Engineer: This site on the immunity protein Imm1, from Pseudonocardiaceae, mixes aromatic and aliphatic side chains with many acidic ones. A binder has to cover the greasy parts without burying charges that have no partner.

The target sequence is: MAELGVWYDQDSRDAYDEGDPVIPMRTAAELDALIERVRADTVAHRCPAMIQVGILGNEGYPVLEVGLGQDKGFIHYHAHDAGRTIGDGDPATTVEYVYMGSLSDVPADSEVPIETVRRGLHEFLATGTRPSVVSEEP

The starting nanobody is: QVQLVESGGGLVQPRGSLRLSCAASGFAFELMMLSWYRQAPGKEREMVSTIMPFGSSTNYSDSVKGRFTISRDNAKNTVYLHMNSLKPEDTAVYYCNAKYFGRNPWGQGTQVTVSS

This is the structural model for those sequences.
């Protein structure tokens, strides 16, 4: 069973600021609590947040970029078998997420139902490998 | 541990051009938010340009917009600052900065001097 590291930095524009620390995650309950914290923090905001997720003790891959919206989110998986979630959005458009204190454009067709994102994160916690909800990039 | 090493600074004439490089050691370079800052003598360090890890989004301070371009090459673990139309007020030590996974490393800087 892997111990995950989650980095959720809401304001990283100040270069002298240490920012928020990496949050260790060992259990599904801790992971669910974090997911709900991130979603709650942005419920009244124009756009949701995205976070970084990796395996504590590993240097490098795999690492995930994860969007945590109210109804939708996404997973981008960075490894040798890289991939992303693929939903029904328009591949020619983007949606905005707050990432390290800045706005980032994410392909609209990366978005899937938030429960799909939750399932993918639970699989990553359990296996440390590419979640089944993540399609491998061609 | 990530280390950043800047290079490419030097003495250049006004309206000249220069390319700075910052090589990052370590893993997961594509997840780093990379920035260039500069500090002129007697002044505070100021942001010059930032490139986000996702979507290639870039940002520039007003003083350099249209003259400087930030870019990254994830295959080489390197971020660049292409500086054109250089002015004496661009004289400063230029620093590379990265943010990722709760870390905020800085390079040691590279001197850029624009002569009159």
């Amino acid at each position: 069973m892997a111990e995950l590291g989650v980095w959720y930095d809401q304001d990283s524009r100040d270069a002298y600021d240490e920012g928020d620390p990496v949050i260790p995650m060992r259990t599904a309950a801790e992971l669910d609590a974090l997911i709900e914290r991130v979603r709650a923090d942005t419920v009244a905001h124009r756009c949701p947040a995205m976070i970084q997720v990796g395996i504590l003790g590993n240097e490098g891959y795999p690492v995930l970029e994860v969007g945590l919206g109210q109804d939708k989110g996404f997973i981008h998986y960075h490894a040798h078998d890289a991939g992303r979630t693929i939903g029904d959005g328009d591949p020619a458009t983007t949606v905005e997420y707050v990432y390290m204190g800045s706005l980032s454009d994410v392909p609209a067709d990366s978005e899937v139902p938030i429960e799909t994102v939750r399932r993918g994160l639970h699989e990553f916690l359990a296996t440390g490998t590419r979640p089944s909800v993540v399609s491998e990039e061609p | 541990q990530v280390q950043l090493v800047e290079s490419g600074g030097g003495l250049v004439q006004p309206r000249g051009s220069l390319r700075l490089s910052c090589a990052a050691s370590g893993f997961a370079f594509e997840l780093m938010m990379l920035s260039w800052y500069r500090q002129a003598p007697g002044k505070e360090r100021e942001m010059v340009s930032t490139i986000m890890p996702f979507g290639s989004s870039t940002n520039y301070s007003d003083s350099v917009k249209g003259r400087f371009t930030i870019s990254r090459d994830n295959a080489k673990n390197t971020v660049y600052l292409h500086m054109n139309s250089l002015k004496p007020e661009d004289t400063a030590v230029y620093y590379c900065n990265a943010k990722y996974f709760g870390r905020n490393p800085w390079g040691q800087g590279t001197q850029v001097t624009v002569s009159s």

Analyst: Every structure and outcome here comes from computation, not measurement. Numbering runs sequentially along each chain and follows no antibody scheme.

Engineer: The binder's Glu30, in CDR1, lies against target Tyr61 and hydrogen-bonds to it. Is Glu30Thr an upgrade?

Analyst: No, a predicted downgrade. Threonine keeps the hydrogen bond but loses the packing, and the binder's CDR3 loses bonds to target Gln52 and Ala15. The shorter side chain probably cannot lie along the ring. Glu30 stays.

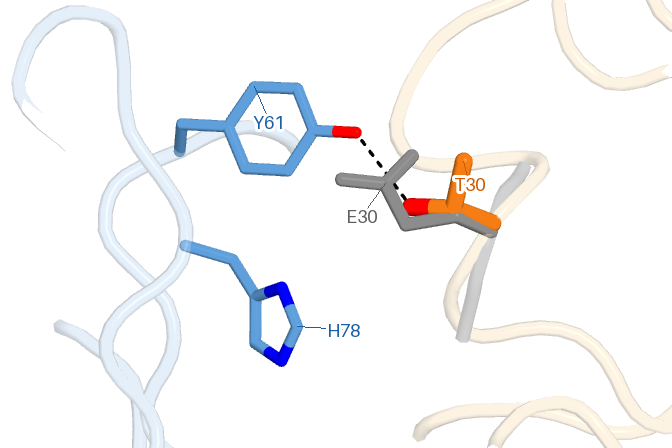
Glu30Thr, with the old side chain in gray, the new one in orange, and target Tyr61 and His78 in blue. Only one of the repeated predictions is pictured each time, with dashes for its possible hydrogen bonds; only those that persist from model to model count as bonds in the text.

Engineer: Phe54, in CDR2, rests against target Glu65, His76, Tyr99 and Val106. Tell me if Phe54Leu compromises binding.

Analyst: Yes, predicted binding is compromised. Leucine touches target Glu65 and His78 but lets go of His76, Tyr99 and Val106. New CDR3 hydrogen bonds apparently do not make up for the poorer coverage.

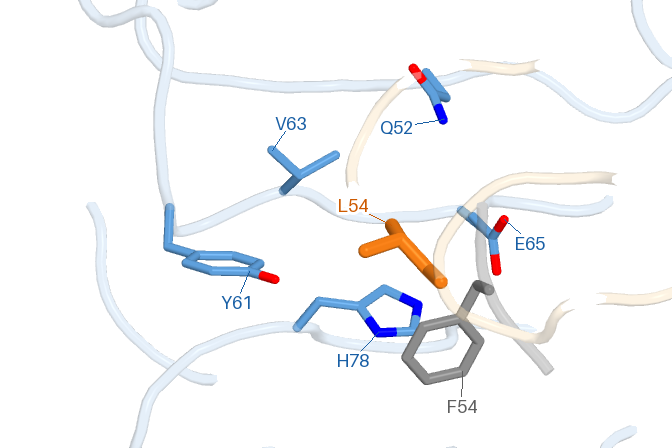
Phe54Leu near target Val63, Glu65 and His78, with the old binder laid onto the new pose.

Engineer: Can Phe54Tyr, which keeps a ring at that patch, be regarded as beneficial for engaging the target?

Analyst: No, it is predicted to be detrimental. Tyrosine only grazes target Glu65, and the binder's framework loses contact with target Ala15. The hydroxyl may be hard to accommodate where phenylalanine sits.

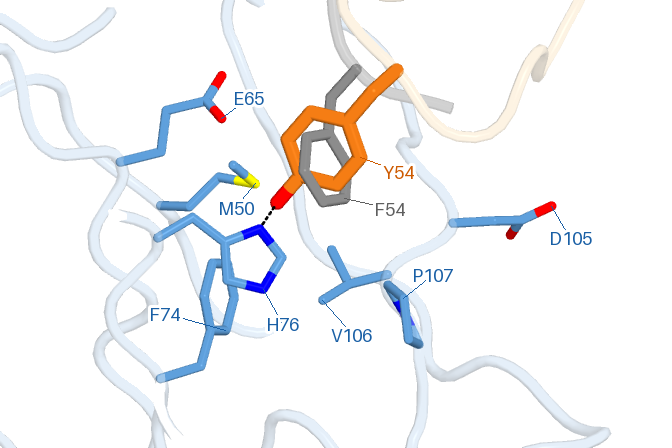
Phe54Tyr with target Met50, Glu65, Phe74, His76 and Val106.

Engineer: Leu31, in CDR1, touches target Val63, Glu65 and His78, while its backbone bonds to Gln52. Is the effect of Leu31Ser on affinity positive, negative, or null?

Analyst: Essentially null, as modelled. Serine retains the backbone bond and the Val63 contact, while binder Phe54 picks up target Tyr61, Val63 and His78, perhaps compensating. The starting design remains the running best.

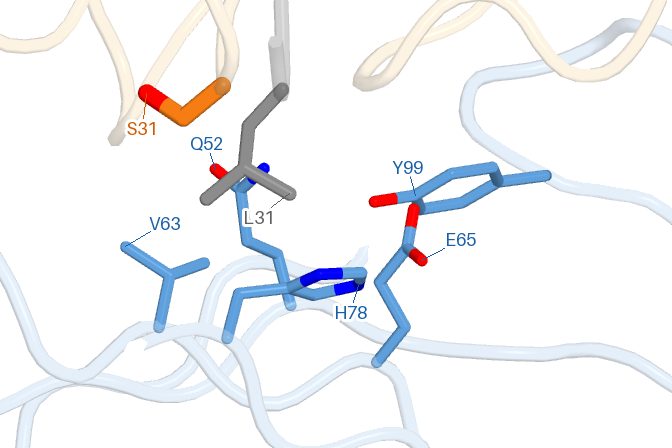
Leu31Ser with target Gln52, Val63, Glu65 and His78.

Engineer: Lys99, in CDR3, touches target Ser12 and bonds to the backbone of Asp14. Is Lys99Ile an upgrade?

Analyst: No, a computed downgrade. Isoleucine meets target Trp7 but gives up lysine's contacts. This acidic stretch of the target likely prefers a long, positive hydrogen-bond donor.

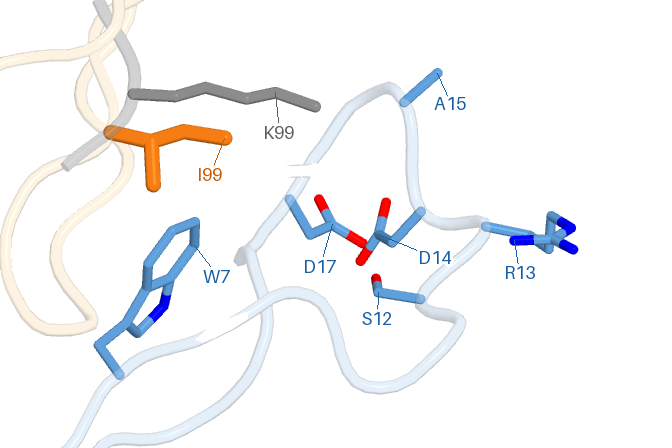
Lys99Ile with target Trp7, Ser12 and Asp14.

Engineer: Back to binder Phe54 and its patch of target Glu65, His76, Tyr99 and Val106. Tell me if Phe54Trp compromises binding.

Analyst: No, predicted binding is intact, though no better, so phenylalanine stays. Tryptophan holds Glu65 and His76 but not Tyr99 or Val106. Its broader ring may offset that loss.

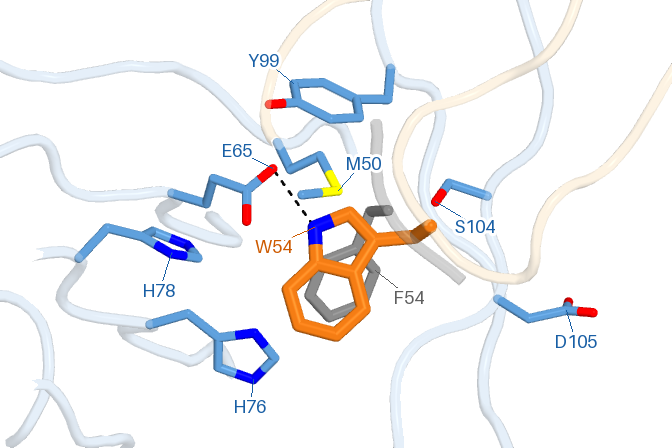
Phe54Trp with target Glu65, His76 and Tyr99.

Engineer: Pro53, in CDR2, sits against target Tyr99 and Met100. Can Pro53Tyr be regarded as beneficial?

Analyst: No, it is predicted to be highly detrimental. The variant has no reliable placement on the target, so there are no contacts to interpret. Proline's compactness or its hold on the loop's shape may matter.

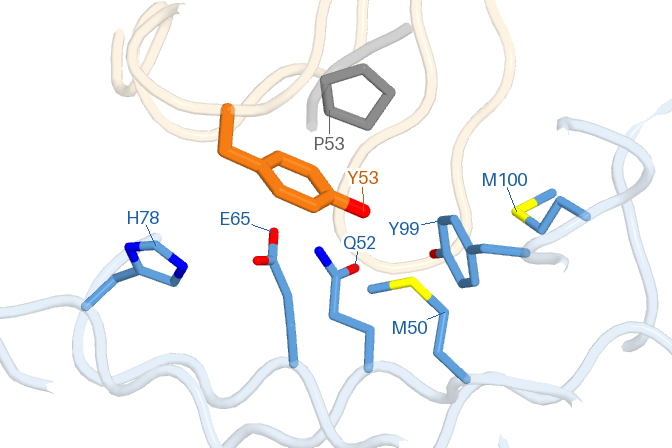
Pro53Tyr with target Glu65, His78, Tyr99 and Met100.

Engineer: Take Met52Phe, Phe54Leu and Gly55Leu in CDR2, with Tyr100Leu in CDR3. Met52 touches target Ser102, Phe54 covers its usual patch, Gly55 brushes target Asp105, and Tyr100 skims target Trp7 and Gln52. Is the effect on affinity positive, negative, or null?

Analyst: Strongly negative in the prediction, with no dependable pose. Phe54Leu is already unfavorable alone, and added bulk in CDR2 could compound that, but the blame cannot be apportioned.

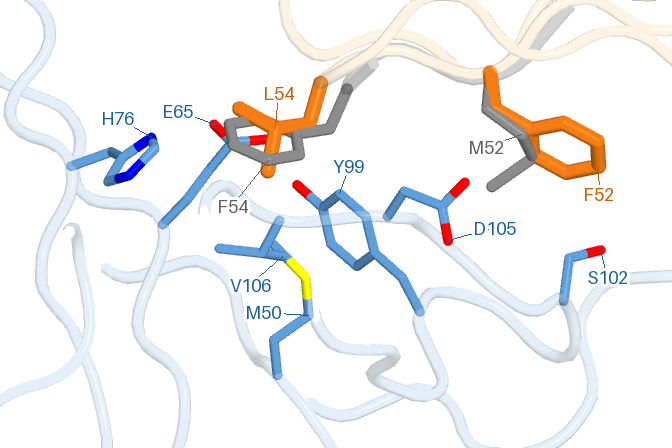
Phe54Leu and Met52Phe near target Glu65, Tyr99 and Ser102, with the variant laid onto the earlier design's pose.

Engineer: Now Phe27Tyr and Leu31Phe in CDR1, with Lys99Arg and Gly102Leu in CDR3. Phe27 meets target Glu59 and Gly60, Leu31 the strands around target Val63, and Lys99 target Ser12 and Asp14. Gly102 lightly touches target Trp7, Glu18, Asp20 and Val22. Is this an upgrade?

Analyst: No, a large predicted downgrade, again without a trustworthy pose. Every replacement is larger, so crowding is plausible, but no single mutation is shown to be responsible.

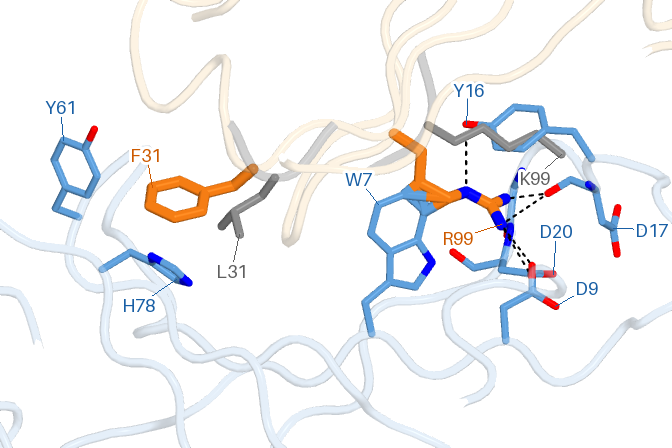
Lys99Arg and Leu31Phe with target Trp7, Asp9, Tyr61 and His78.

Engineer: The binder's Tyr100 makes only glancing contact with target Trp7 and Gln52. Tell me if Tyr100Arg compromises binding.

Analyst: It doesn't; it is predicted to strengthen it. Arginine settles against both residues and hydrogen-bonds to Gln52 and the backbone of target Glu59. Its flexible stem and donor-rich tip probably reach partners that the ring cannot. This variant becomes the running best.

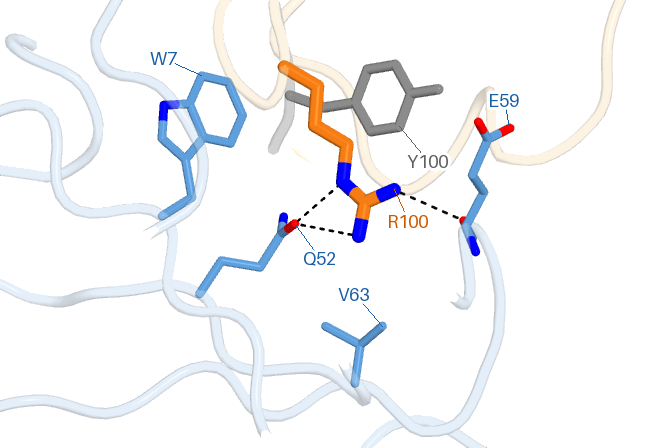
Tyr100Arg with target Trp7, Gln52, Glu59 and Val63.

Engineer: On that background come Met33Lys in CDR1, Phe54Ile in CDR2, and Lys99Arg and Phe101Tyr in CDR3. At this point Met33 touches target Met100, Phe54 target Glu65 and His78, Lys99 target Trp7, and Phe101 target Trp7 and Val22. Can the set be regarded as beneficial?

Analyst: Yes, it is computed to be beneficial, and all four mutations carry forward. Lys33 still lies against target Met100 and adds hydrogen bonds to its backbone and to Ser102. Ile54 nestles among target Met50, Phe74, His76, Tyr99 and Val106. Arg99 keeps Trp7, forms a salt bridge with target Asp9, and bonds to the backbones of Asp14, Asp17 and Glu18. Tyr101 keeps the ring's contacts and bonds to the backbones of target Gly5 and Gly54.

The likely theme is adding polar partners while preserving packing, though no mutation can take individual credit. Isoleucine's fit suggests that shape matters more than aromaticity at position 54.

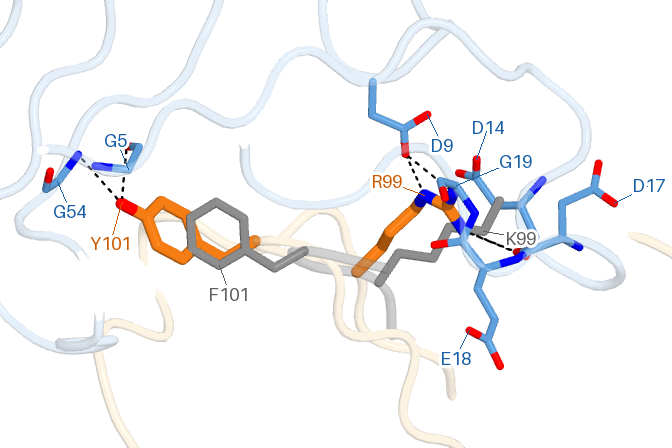
Phe101Tyr and Lys99Arg with target Gly5, Asp9, Asp14, Asp17, Glu18 and Gly54.

Engineer: Next are Lys33Met, Met52Gly, Ile54Phe and Arg99Pro. Met52 now rests on target Tyr99, Met100 and Ser102, and the others hold the contacts you just described. Is the effect on affinity positive, negative, or null?

Analyst: Sharply negative, as predicted affinity goes, and no credible pose emerges. Two mutations merely restore starting residues, while glycine removes a packing side chain and proline cannot make arginine's bonds. Those are plausible causes, but neither is isolated.

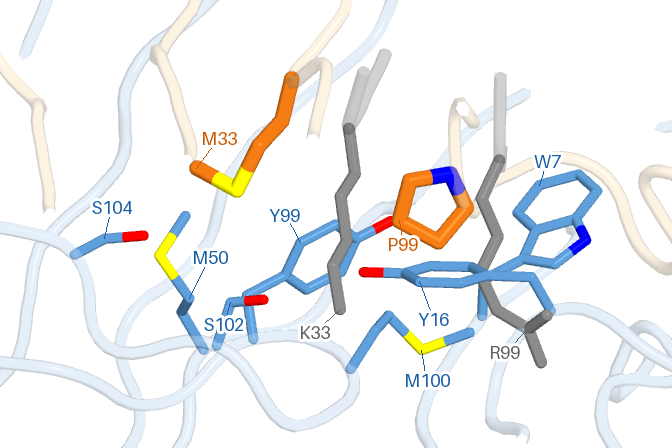
Arg99Pro and Lys33Met with target Trp7, Tyr16, Met100 and Ser102.

Engineer: Ser57, in CDR2, bonds to the backbone of target Asp105. Is Ser57Asn an upgrade?

Analyst: Yes, a predicted upgrade, and it joins the running best. Asparagine keeps that bond, adds another to the Asp105 side chain, and lies against target Ser104 and Asp105. The longer amide seems well suited to engaging backbone and carboxylate together.

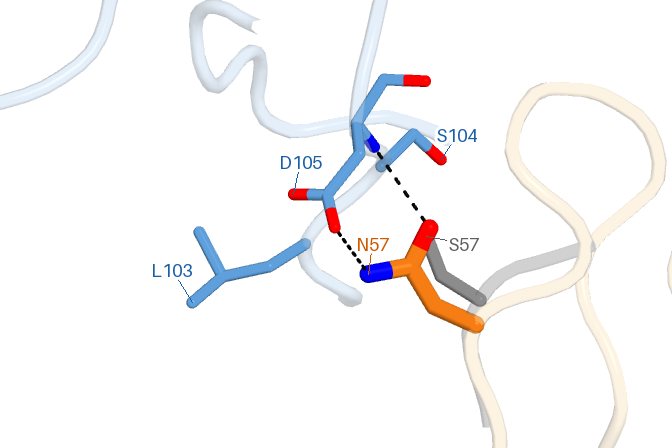
Ser57Asn with target Leu103, Ser104 and Asp105.

Engineer: Its neighbor in the binder, Ser56, has no lasting contact with the target. Tell me if Ser56Asp compromises binding.

Analyst: No, binding is expected to stay about the same. Aspartate finds no steady partner either, so its charge probably remains in solvent. The running best keeps serine.

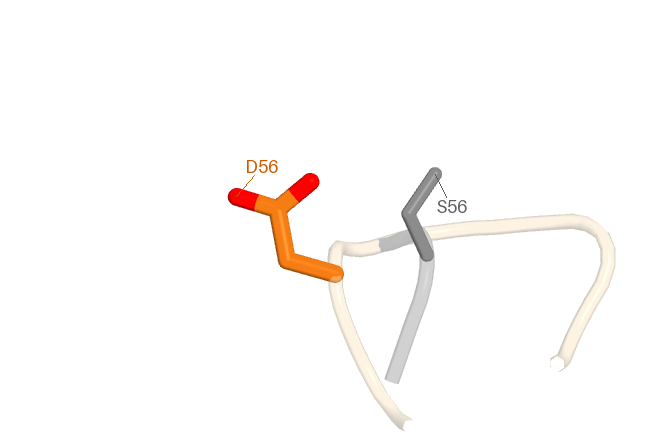
Ser56Asp, with no target residue near enough to be drawn.

Engineer: Binder Asn57 bonds to both the backbone and the side chain of target Asp105. Can Asn57Asp be regarded as beneficial?

Analyst: No, it is modelled as detrimental. The packing and backbone bond survive, but the side-chain bond gives way to a negative charge beside Asp105. Because the shapes are so similar, the lost donor and the repulsion are the likely causes.

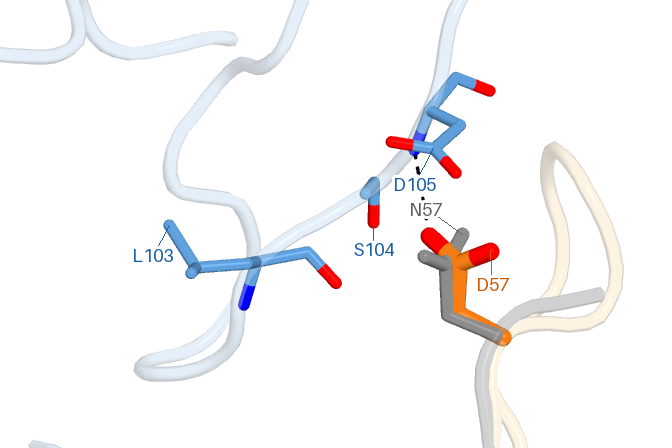
Asn57Asp with target Leu103, Ser104 and Asp105.

Engineer: Binder Met52 currently touches target Tyr99 and Ser102. Is the effect of Met52Ile on affinity positive, negative, or null?

Analyst: Negative, by a wide predicted margin. Isoleucine trades target Tyr99 for Ser104. Although new backbone bonds form nearby, binder Lys33 loses its bond to Ser102, and Asn57 loses its packing and backbone bond with target Asp105. A shorter, branched side chain may shift how the whole loop sits. Met52 stays.

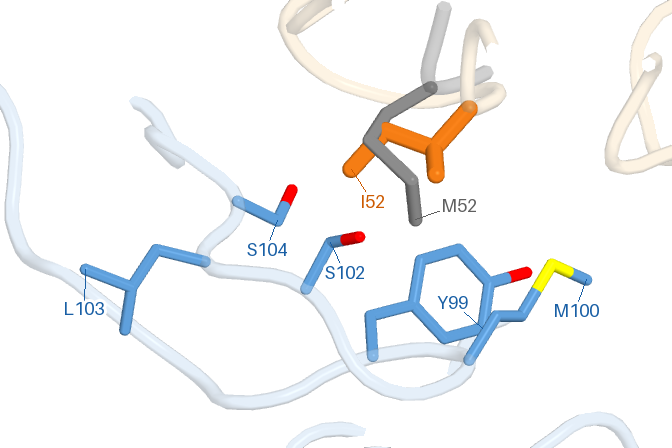
Met52Ile with target Tyr99, Ser102 and Ser104.

Engineer: Binder Lys33 lies along target Met100, bonding to its backbone and to Ser102. Is Lys33Tyr an upgrade?

Analyst: No, a steep predicted downgrade, with no reliable pose to explain it. Both methionine and lysine fit here, which suggests room for a slender, flexible chain but not a rigid ring.

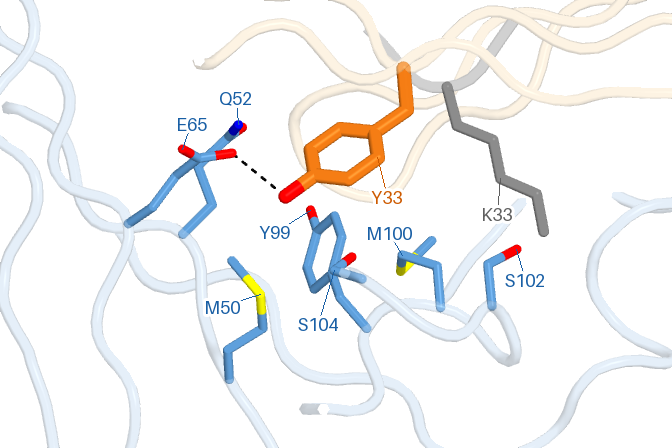
Lys33Tyr with target Tyr99, Met100 and Ser102.

Engineer: Which design comes out best overall?

Analyst: The one carrying Met33Lys, Phe54Ile, Ser57Asn, Lys99Arg, Tyr100Arg and Phe101Tyr. It is predicted to be far better than the start, with moderate confidence in its modelled interface.

Its sequence is: QVQLVESGGGLVQPRGSLRLSCAASGFAFELMKLSWYRQAPGKEREMVSTIMPIGSNTNYSDSVKGRFTISRDNAKNTVYLHMNSLKPEDTAVYYCNARRYGRNPWGQGTQVTVSS

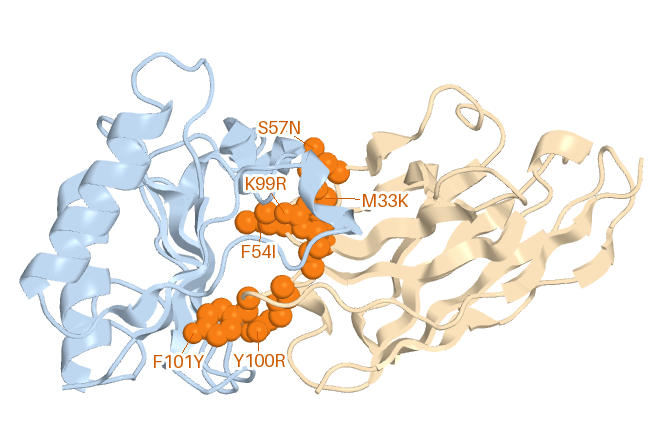
The final complex, with the target in pale blue, the binder in pale orange, and side chains that differ from the start as orange spheres.

Engineer: What does this target want from a binder?

Analyst: In CDR3, the predictions favor positive charge and hydrogen-bond donors. In the final model, Arg99 pairs with target Asp9 and Asp14, the unchanged Arg103 pairs with target Glu59, and Arg100 bonds to that residue's backbone. Tyr101 lies on target Trp7 and Val22 while bonding to the backbones of Gly5 and Ile55.

In CDR2, they favor closely fitted nonpolar side chains around target Tyr99, namely flexible Met52, compact Pro53 and branched Ile54, plus a neutral amide at 57 for target Asp105. In CDR1, they favor Glu30 along target Tyr61 and slender Lys33 beside target Met100. The support for Lys33, Ile54, Arg99 and Tyr101 over the starting residues comes only as a group.

Binder positions 31 and 56 each tolerate the single mutation tried there. The predictions argue against tyrosine at 33, 53 or 54, leucine at 54, threonine at 30, isoleucine at 52 or 99, and a negative charge at 57.